The target is a nucleotidyl transferase of the AbiEii/AbiGii toxin family from Acetobacter pasteurianus: MGADTTLTPEEQYHVEIMTAIVRGLKDTPYVLKGGTALLLGYGLDRFSEDLDFDAEKPLNLEAKIRACIPDGTEILTIRNPKQTETVSRYVVQFTDGRHVRSLKIETSMRTPCPAEQINIINGMQISSVSRIIDGNGRTHSHS

The starting binder is a nanobody, numbered sequentially along its chain: QVQLQESGGGLVQAGGSLRLSCAASGNIDDDYIYGWYRQAPGKEREFVAAIPSDGITKYADSVKGRFTISRDNAKNTVYLQMNSLKPEDTAVYYCASDNNKYWGQGTQVTVSS

Computed backbone of the complex, before any changes:
């Protein structure tokens, strides 16, 4: 499941950075879900550009993100535009000098992923397919 | 759903200045990063400058110190101030946003020697 010729160089770069971040969160309560979980964990051949997590409680993601970014990438800004008891949103803007990308990271603390539904795939904590499909069919965005 | 419209291009002598504008309209997200790109005839489109929603602006090495990107969020407009222009800056300049999903039509910049 390495580089896919249907992804553009910009999308491949974006996937590389998302992968680095998800791997950097492996030993935390954060579990990847949503479309990017299908892409990175289960071989879905369709580009997805956002990270969506379930977690029991929030972490300071800015420090973790800065620690995970590979050499050759410069962070232009990290913003935390939404932070409530149950929802966190970060926006990370970054570049390799040729591509300039924006990554949205949303985390829900409403329903942490049960341990039996967490898979470790390629060094990433990823929700089971059945949980992703059930969650994708529901909207729980209340602020 | 976002429309980008560049303006301000034209013909200028080497050493001169131009200011490009990029007006954004439609369903604008406050967290968009905006970028300027350029494409000379027979060359691949290349990055020129980017301005994040907040934080550090970024420039290609070839324009650093001569070009300045800025934004006016009240007007949803991004600017590229181009000083000390050189013939090699001749290109069509494009504005882009939302991970390059939206592009303007481009504006021609021609720098004569």
């Amino acid at each position: 499941m390495g580089a896919d010729t249907t992804l553009t160089p910009e999308e491949q770069y974006h996937v590389e950075i998302m992968t680095a971040i998800v791997r950097g969160l492996k030993d935390t309560p954060y579990v990847l879900k949503g479309g990017t979980a299908l892409l990175l964990g289960y071989g879905l051949d369709r580009f997805s550009e956002d990270l969506d997590f379930d977690a029991e409680k929030p972490l300071n993601l800015e420090a973790k993100i800065r620690a995970c970014i590979p050499d050759g990438t410069e962070i232009l800004t990290i913003r935390n535009p939404k932070q409530t008891e149950t929802v966190s949103r970060y926006v990370v803007q970054f570049t390799d000098g040729r591509h300039v990308r924006s990554l949205k990271i949303e985390t829900s603390m409403r329903t942490p992923c049960p341990a039996e539904q967490i898979n470790i795939i390629n060094g990433m904590q990823i929700s089971s397919v059945s949980r992703i499909i059930d969650g994708n069919g529901r909207t729980h965005s209340h602020s | 759903q976002v429309q980008l419209q560049e303006s301000g291009g034209g013909l200028v002598q080497a050493g001169g200045s131009l200011r490009l504008s990029c007006a954004a309209s439609g369903n604008i997200d406050d967290d968009y990063i905006y970028g300027w790109y350029r494409q000379a005839p027979g060359k691949e489109r290349e990055f020129v400058a980017a301005i994040p929603s907040d934080g550090i602006t970024k420039y290609a090495d070839s324009v650093k110190g001569r070009f300045t990107i800025s934004r006016d969020n009240a007007k949803n407009t991004v600017y590229l101030q181009m000083n000390s222009l050189k013939p090699e800056d001749t290109a069509v300049y494009y504005c882009a946003s939302d991970n390059n999903k939206y592009w303007g039509q481009g504006t021609q910049v021609t720098v004569s020697s």

The site spans the target's strand residues L76, T77, R79, V91, Q93, T95 and V100 to S102, along with E49 in a loop and E10 in a helix. The binder's CDR1 reaches R79, V91, Q93 and V100, its CDR2 lies along L76 and T77, and its CDR3 meets E10, E49, R101 and S102. All structures and binding outcomes here are in silico predictions, not measurements.

Each round makes substitutions in the template, the best design so far.

## Round 1: S53N

S53N leaves predicted binding essentially unchanged. In CDR2, serine makes a backbone hydrogen bond to the target's Q93, whereas asparagine only grazes R79. The binder's P52 loses contact with the target's L76 and T77, while its I56 settles against L76. These shifts may offset one another, and the template is kept.

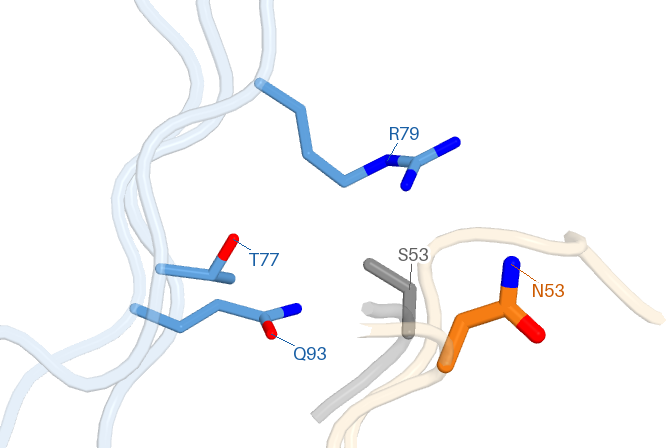
S53N beside the target's T77, R79 and Q93, with the old side chain in gray, the new one in orange and target residues in blue. The close-ups each come from a single predicted structure, whose polar contacts are dashed; the description keeps to bonds found in a majority of the models.

## Round 2: P52L

P52L is predicted to strengthen binding. The CDR2 proline rests against the target's L76, T77 and Q93, and leucine keeps L76 and Q93. The binder's I33 gains contact with the target's S102, while S53 and I56 lose their backbone hydrogen bonds across the interface. A larger, more flexible nonpolar side chain plausibly fits this surface well enough to outweigh those losses. P52L enters the template.

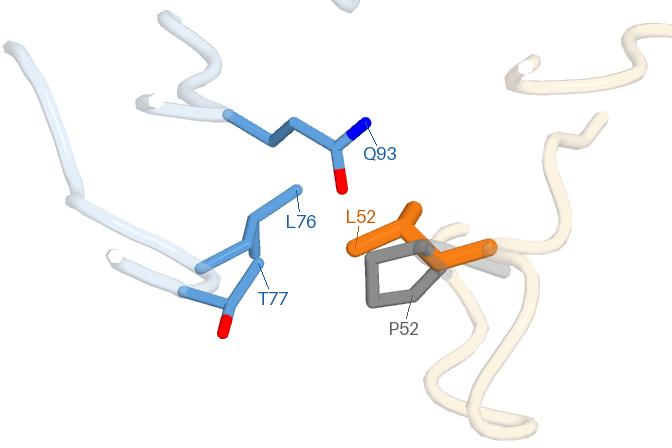
P52L with the target's L76, T77 and Q93.

## Round 3: D31Y+L52A

With D31Y+L52A, predicted affinity is lower. Tyrosine in CDR1 preserves the contact with the target's V91 and the backbone hydrogen bond to Q93, but cannot form aspartate's salt bridge with R79. Alanine no longer reaches the target's L76 and only brushes T77 and Q93. Either the lost charge pair or the lost nonpolar bulk could be responsible.

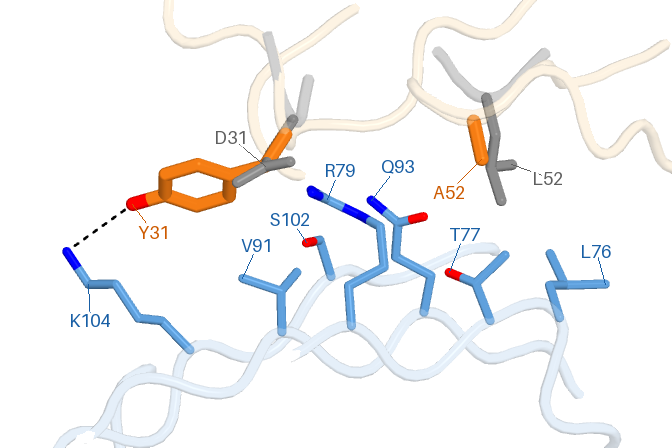
D31Y+L52A with target residues including L76, R79, V91 and Q93.

## Round 4: Y32D

Predicted binding is about the same after Y32D. Neither residue makes a lasting contact with the target from this CDR1 position, which probably explains why so different a side chain is tolerated. The template keeps tyrosine.

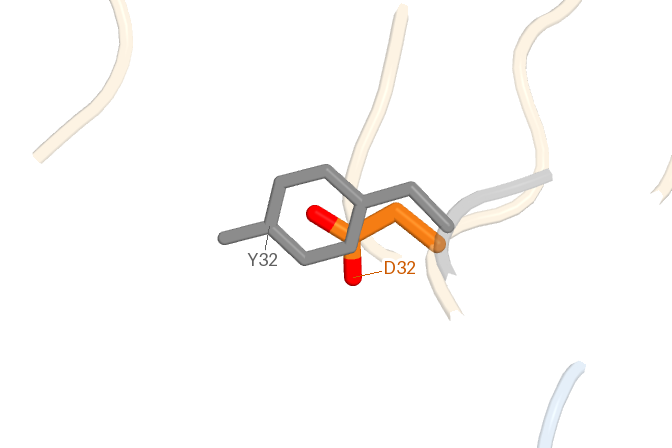
Y32D, with no target residue close enough to be drawn.

## Round 5: N99Y

N99Y is predicted to destabilize the complex severely. In CDR3, asparagine hydrogen-bonds to the target's E49 and to the backbone of S102, makes a backbone hydrogen bond to R101, and nestles against R101 and S102. With tyrosine, no reliable binding mode emerges. An aromatic ring probably cannot reproduce the compact amide's hydrogen-bond geometry.

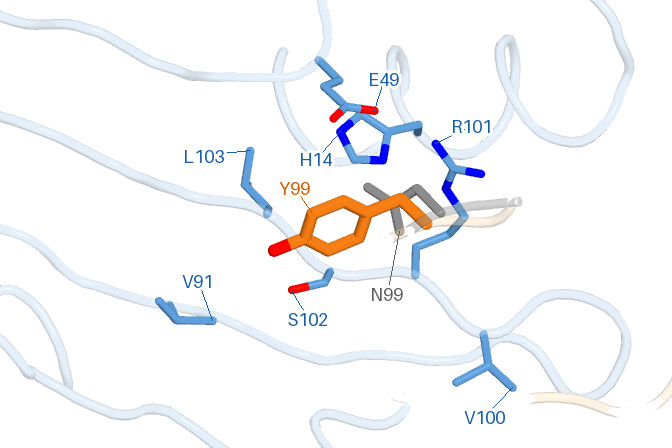
N99Y laid onto the template's pose, near the target's E49, R101 and S102.

## Round 6: N99W

N99W sharply reduces predicted binding. The binder again has no dependable placement, so new contacts cannot be described. Tryptophan offers more surface to bury, but that seems a poor substitute for asparagine's bonds to the target's E49 and S102.

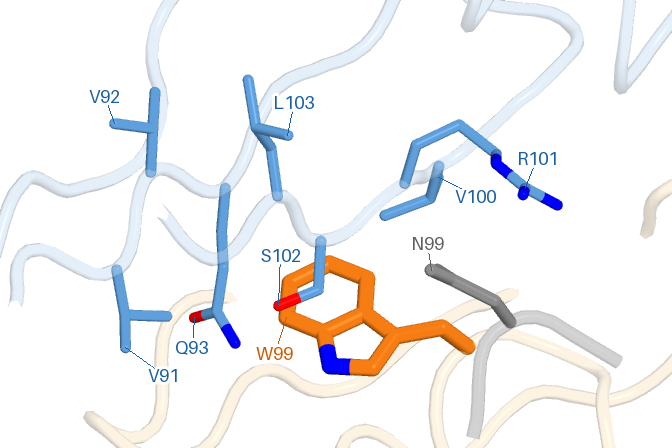
N99W laid onto the template's pose, near the target's Q93, R101 and S102.

## Round 7: S53W+I56V

S53W+I56V has no clear effect on predicted affinity. The template's S53 only skims the target's R79, and tryptophan finds no stable partner. Valine, a carbon shorter than isoleucine, loosens the contact with the target's L76. These CDR2 positions appear to have some latitude, but neither substitution is carried forward.

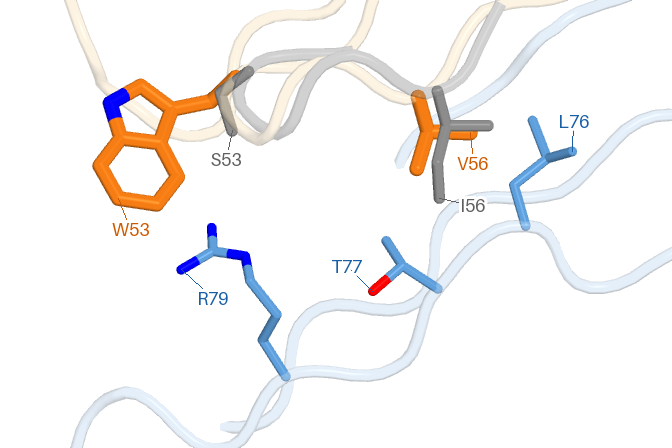
S53W+I56V beside the target's L76, T77 and R79.

## Round 8: D31Y+N99E

D31Y+N99E is predicted to impair binding greatly. No credible pose remains. Tyrosine removes the charge that pairs with the target's R79, and glutamate would bring a negative charge toward the target's E49. D31Y was compatible with a defined pose in round 3, which casts suspicion on N99E without isolating it.

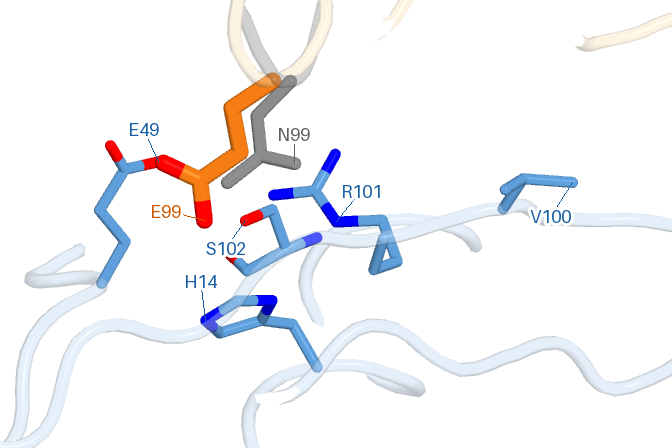
N99E laid onto the template's pose, near the target's E49, R101 and S102.

## Round 9: L52M+N99F

Predicted affinity is far lower for L52M+N99F. Methionine retains nonpolar character at the position facing the target's L76, but phenylalanine has no polar group for E49 or S102. The pose is too uncertain to interpret. The resemblance to the other aromatics at position 99 implicates N99F and leaves methionine's effect unknown.

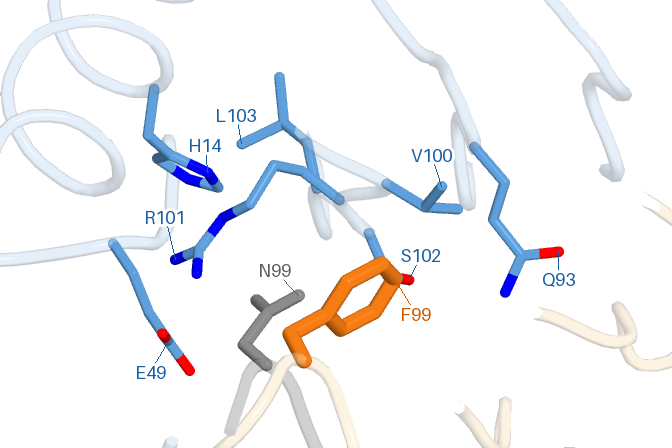
N99F laid onto the template's pose, near the target's E49, R101 and S102.

## Round 10: D29S+Y34G

D29S+Y34G is predicted to weaken binding. Neither CDR1 position holds a persistent target contact before or after. Elsewhere, the binder's I56 gains contact with the target's T77, while its K101 loses a salt bridge to the target's E49 and its D98 no longer lies near that like charge. Glycine may loosen the support for the binding loops, although D29S could also contribute.

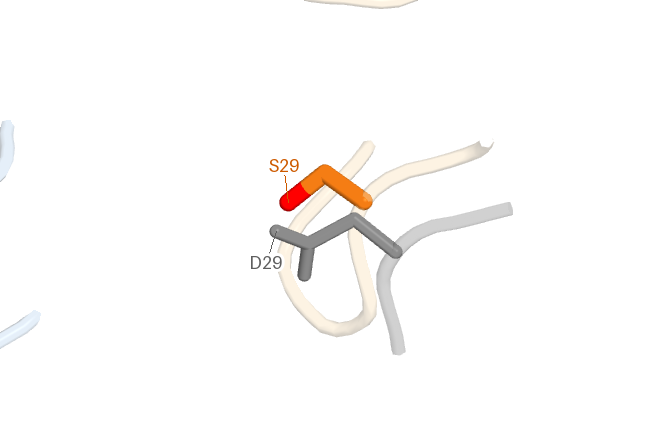
D29S, with no target residue near enough to be shown.

## Round 11: I56Y+N99Q

Predicted binding is greatly reduced by I56Y+N99Q. The model cannot place this variant with confidence. Tyrosine replaces the isoleucine lying against the target's L76, and glutamine extends asparagine's amide by one methylene. That extra reach may misalign the bonds to the target's E49 and S102, but I56Y may share the blame.

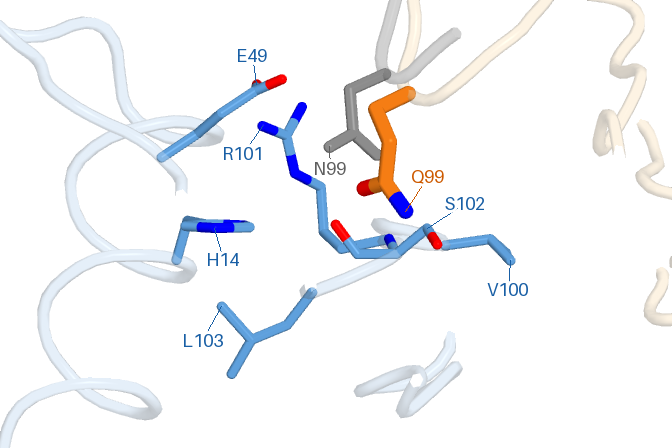
N99Q laid onto the template's pose, near the target's E49, R101 and S102.

## Round 12: A50H+I56L

A50H+I56L is predicted to weaken binding markedly. Both new CDR2 residues keep their target partners, V100 for histidine and L76 for leucine. However, the binder's framework residue F47 loses contact with the target's V100, and the binder's N100 no longer rests against the target's E10. Histidine may crowd a space suited to alanine, though leucine's different branching cannot be excluded.

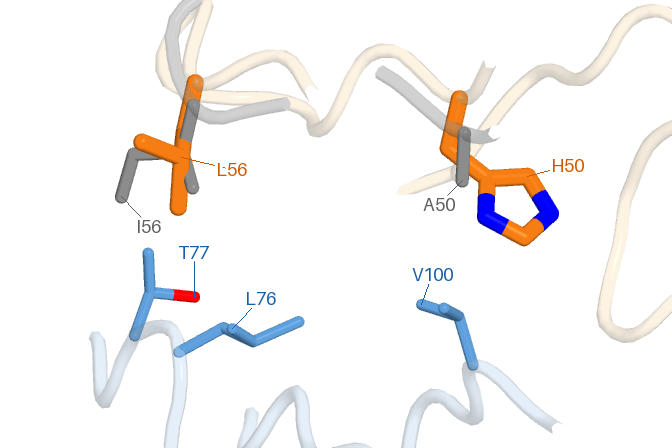
A50H+I56L with the target's L76, T77 and V100.

## Round 13: I33T+N99S

For I33T+N99S, predicted affinity falls steeply. No trustworthy pose is found. The template's I33 in CDR1 covers the target's Q93, V100, R101 and S102, and threonine is smaller and more polar. Serine may be too short to span asparagine's hydrogen-bond partners. Either substitution could undermine the interface.

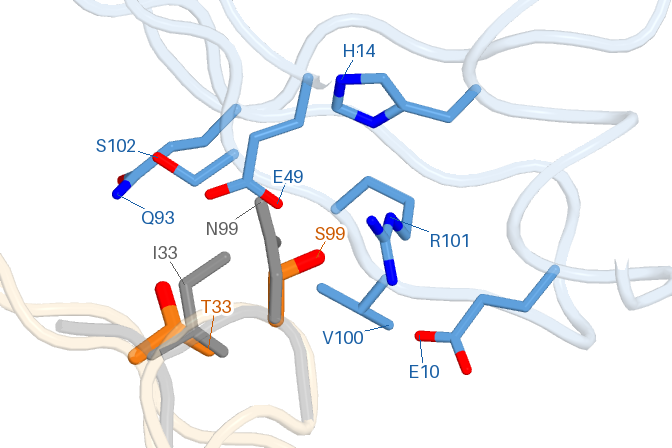
I33T+N99S laid onto the template's pose, near the target's E49, Q93, V100, R101 and S102.

## Round 14: Y34V+K58S

Y34V+K58S is predicted to improve binding. Position 34 stays out of steady contact with the target. In CDR2, lysine forms a salt bridge with the target's E74 and leans on T95, whereas serine only lightly meets T95 and V100. The contacts do not explain the gain, and neither substitution can be credited alone. Both enter the template.

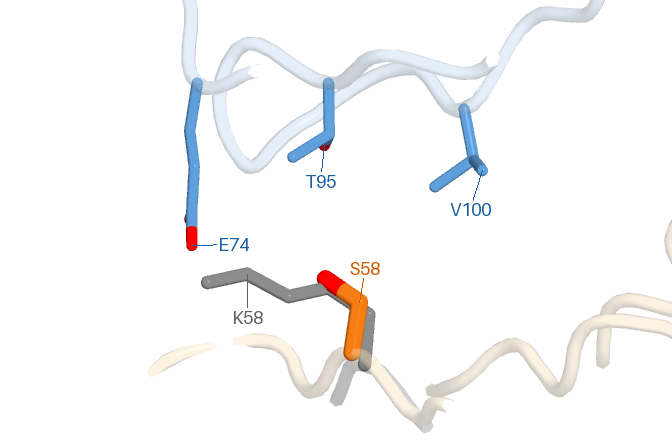
K58S with the target's E74, T95 and V100.

## Round 15: D31I+N100D

With D31I+N100D, predicted binding is reduced. Isoleucine gives up aspartate's contacts with the target's R79, V91 and Q93. In CDR3, the binder's N100 hydrogen-bonds to the target's E10; aspartate puts a like charge there instead, though it gains a salt bridge with the target's R101. The binder's N99 also loses its backbone hydrogen bond to that arginine. The new charge pair apparently cannot repay these losses, and the template stands.

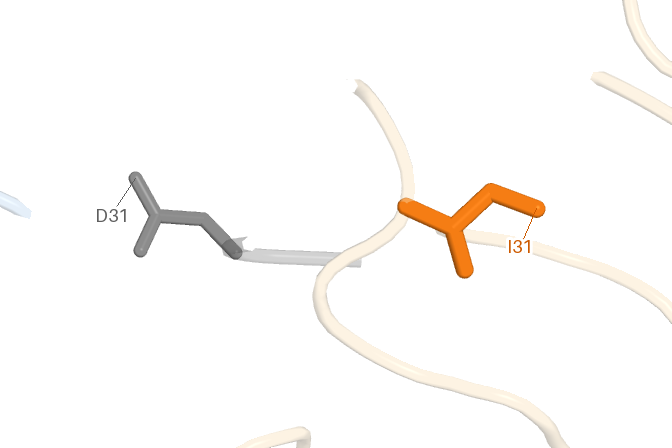
D31I with the template laid onto the new pose, and no target residue close enough to be drawn.

## What the target wants

The best design carries Y34V+P52L+K58S, with a confidently modelled interface and much higher predicted affinity than the starting binder: QVQLQESGGGLVQAGGSLRLSCAASGNIDDDYIVGWYRQAPGKEREFVAAILSDGITSYADSVKGRFTISRDNAKNTVYLQMNSLKPEDTAVYYCASDNNKYWGQGTQVTVSS

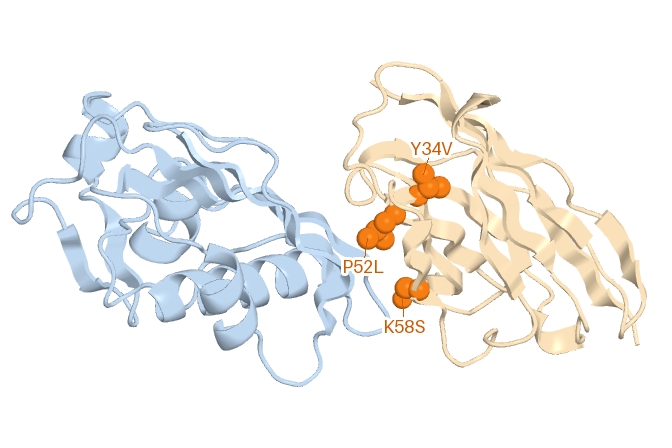
The final complex, with the target in pale blue, the binder in pale orange and the side chains that differ from the start as orange spheres.

The predictions favor asparagine at binder position 99, bonded to the target's E49 and S102. Every variant replacing it loses a reliable pose, although only tyrosine and tryptophan were tried alone.

They also favor a nonpolar surface over the target's strands: the binder's L52 and I56 against L76, and its I33, F47 and small A50 around V100. Leucine at 52 is the only gain traced to a single substitution. Around this core, the favored designs keep an acidic D31 opposite the target's R79, a basic K101 opposite its E49, and a neutral N100 beside its E10.

Binder positions 32 and 53 appear tolerant, and V34 with S58 is favored as a pair despite forfeiting a salt bridge. Judging from combined substitutions, it seems prudent to avoid bulk at 50, glycine at 34, smaller side chains at 33 or 52, loss of the charge at 31, and new negative charge facing the target's E10 or E49.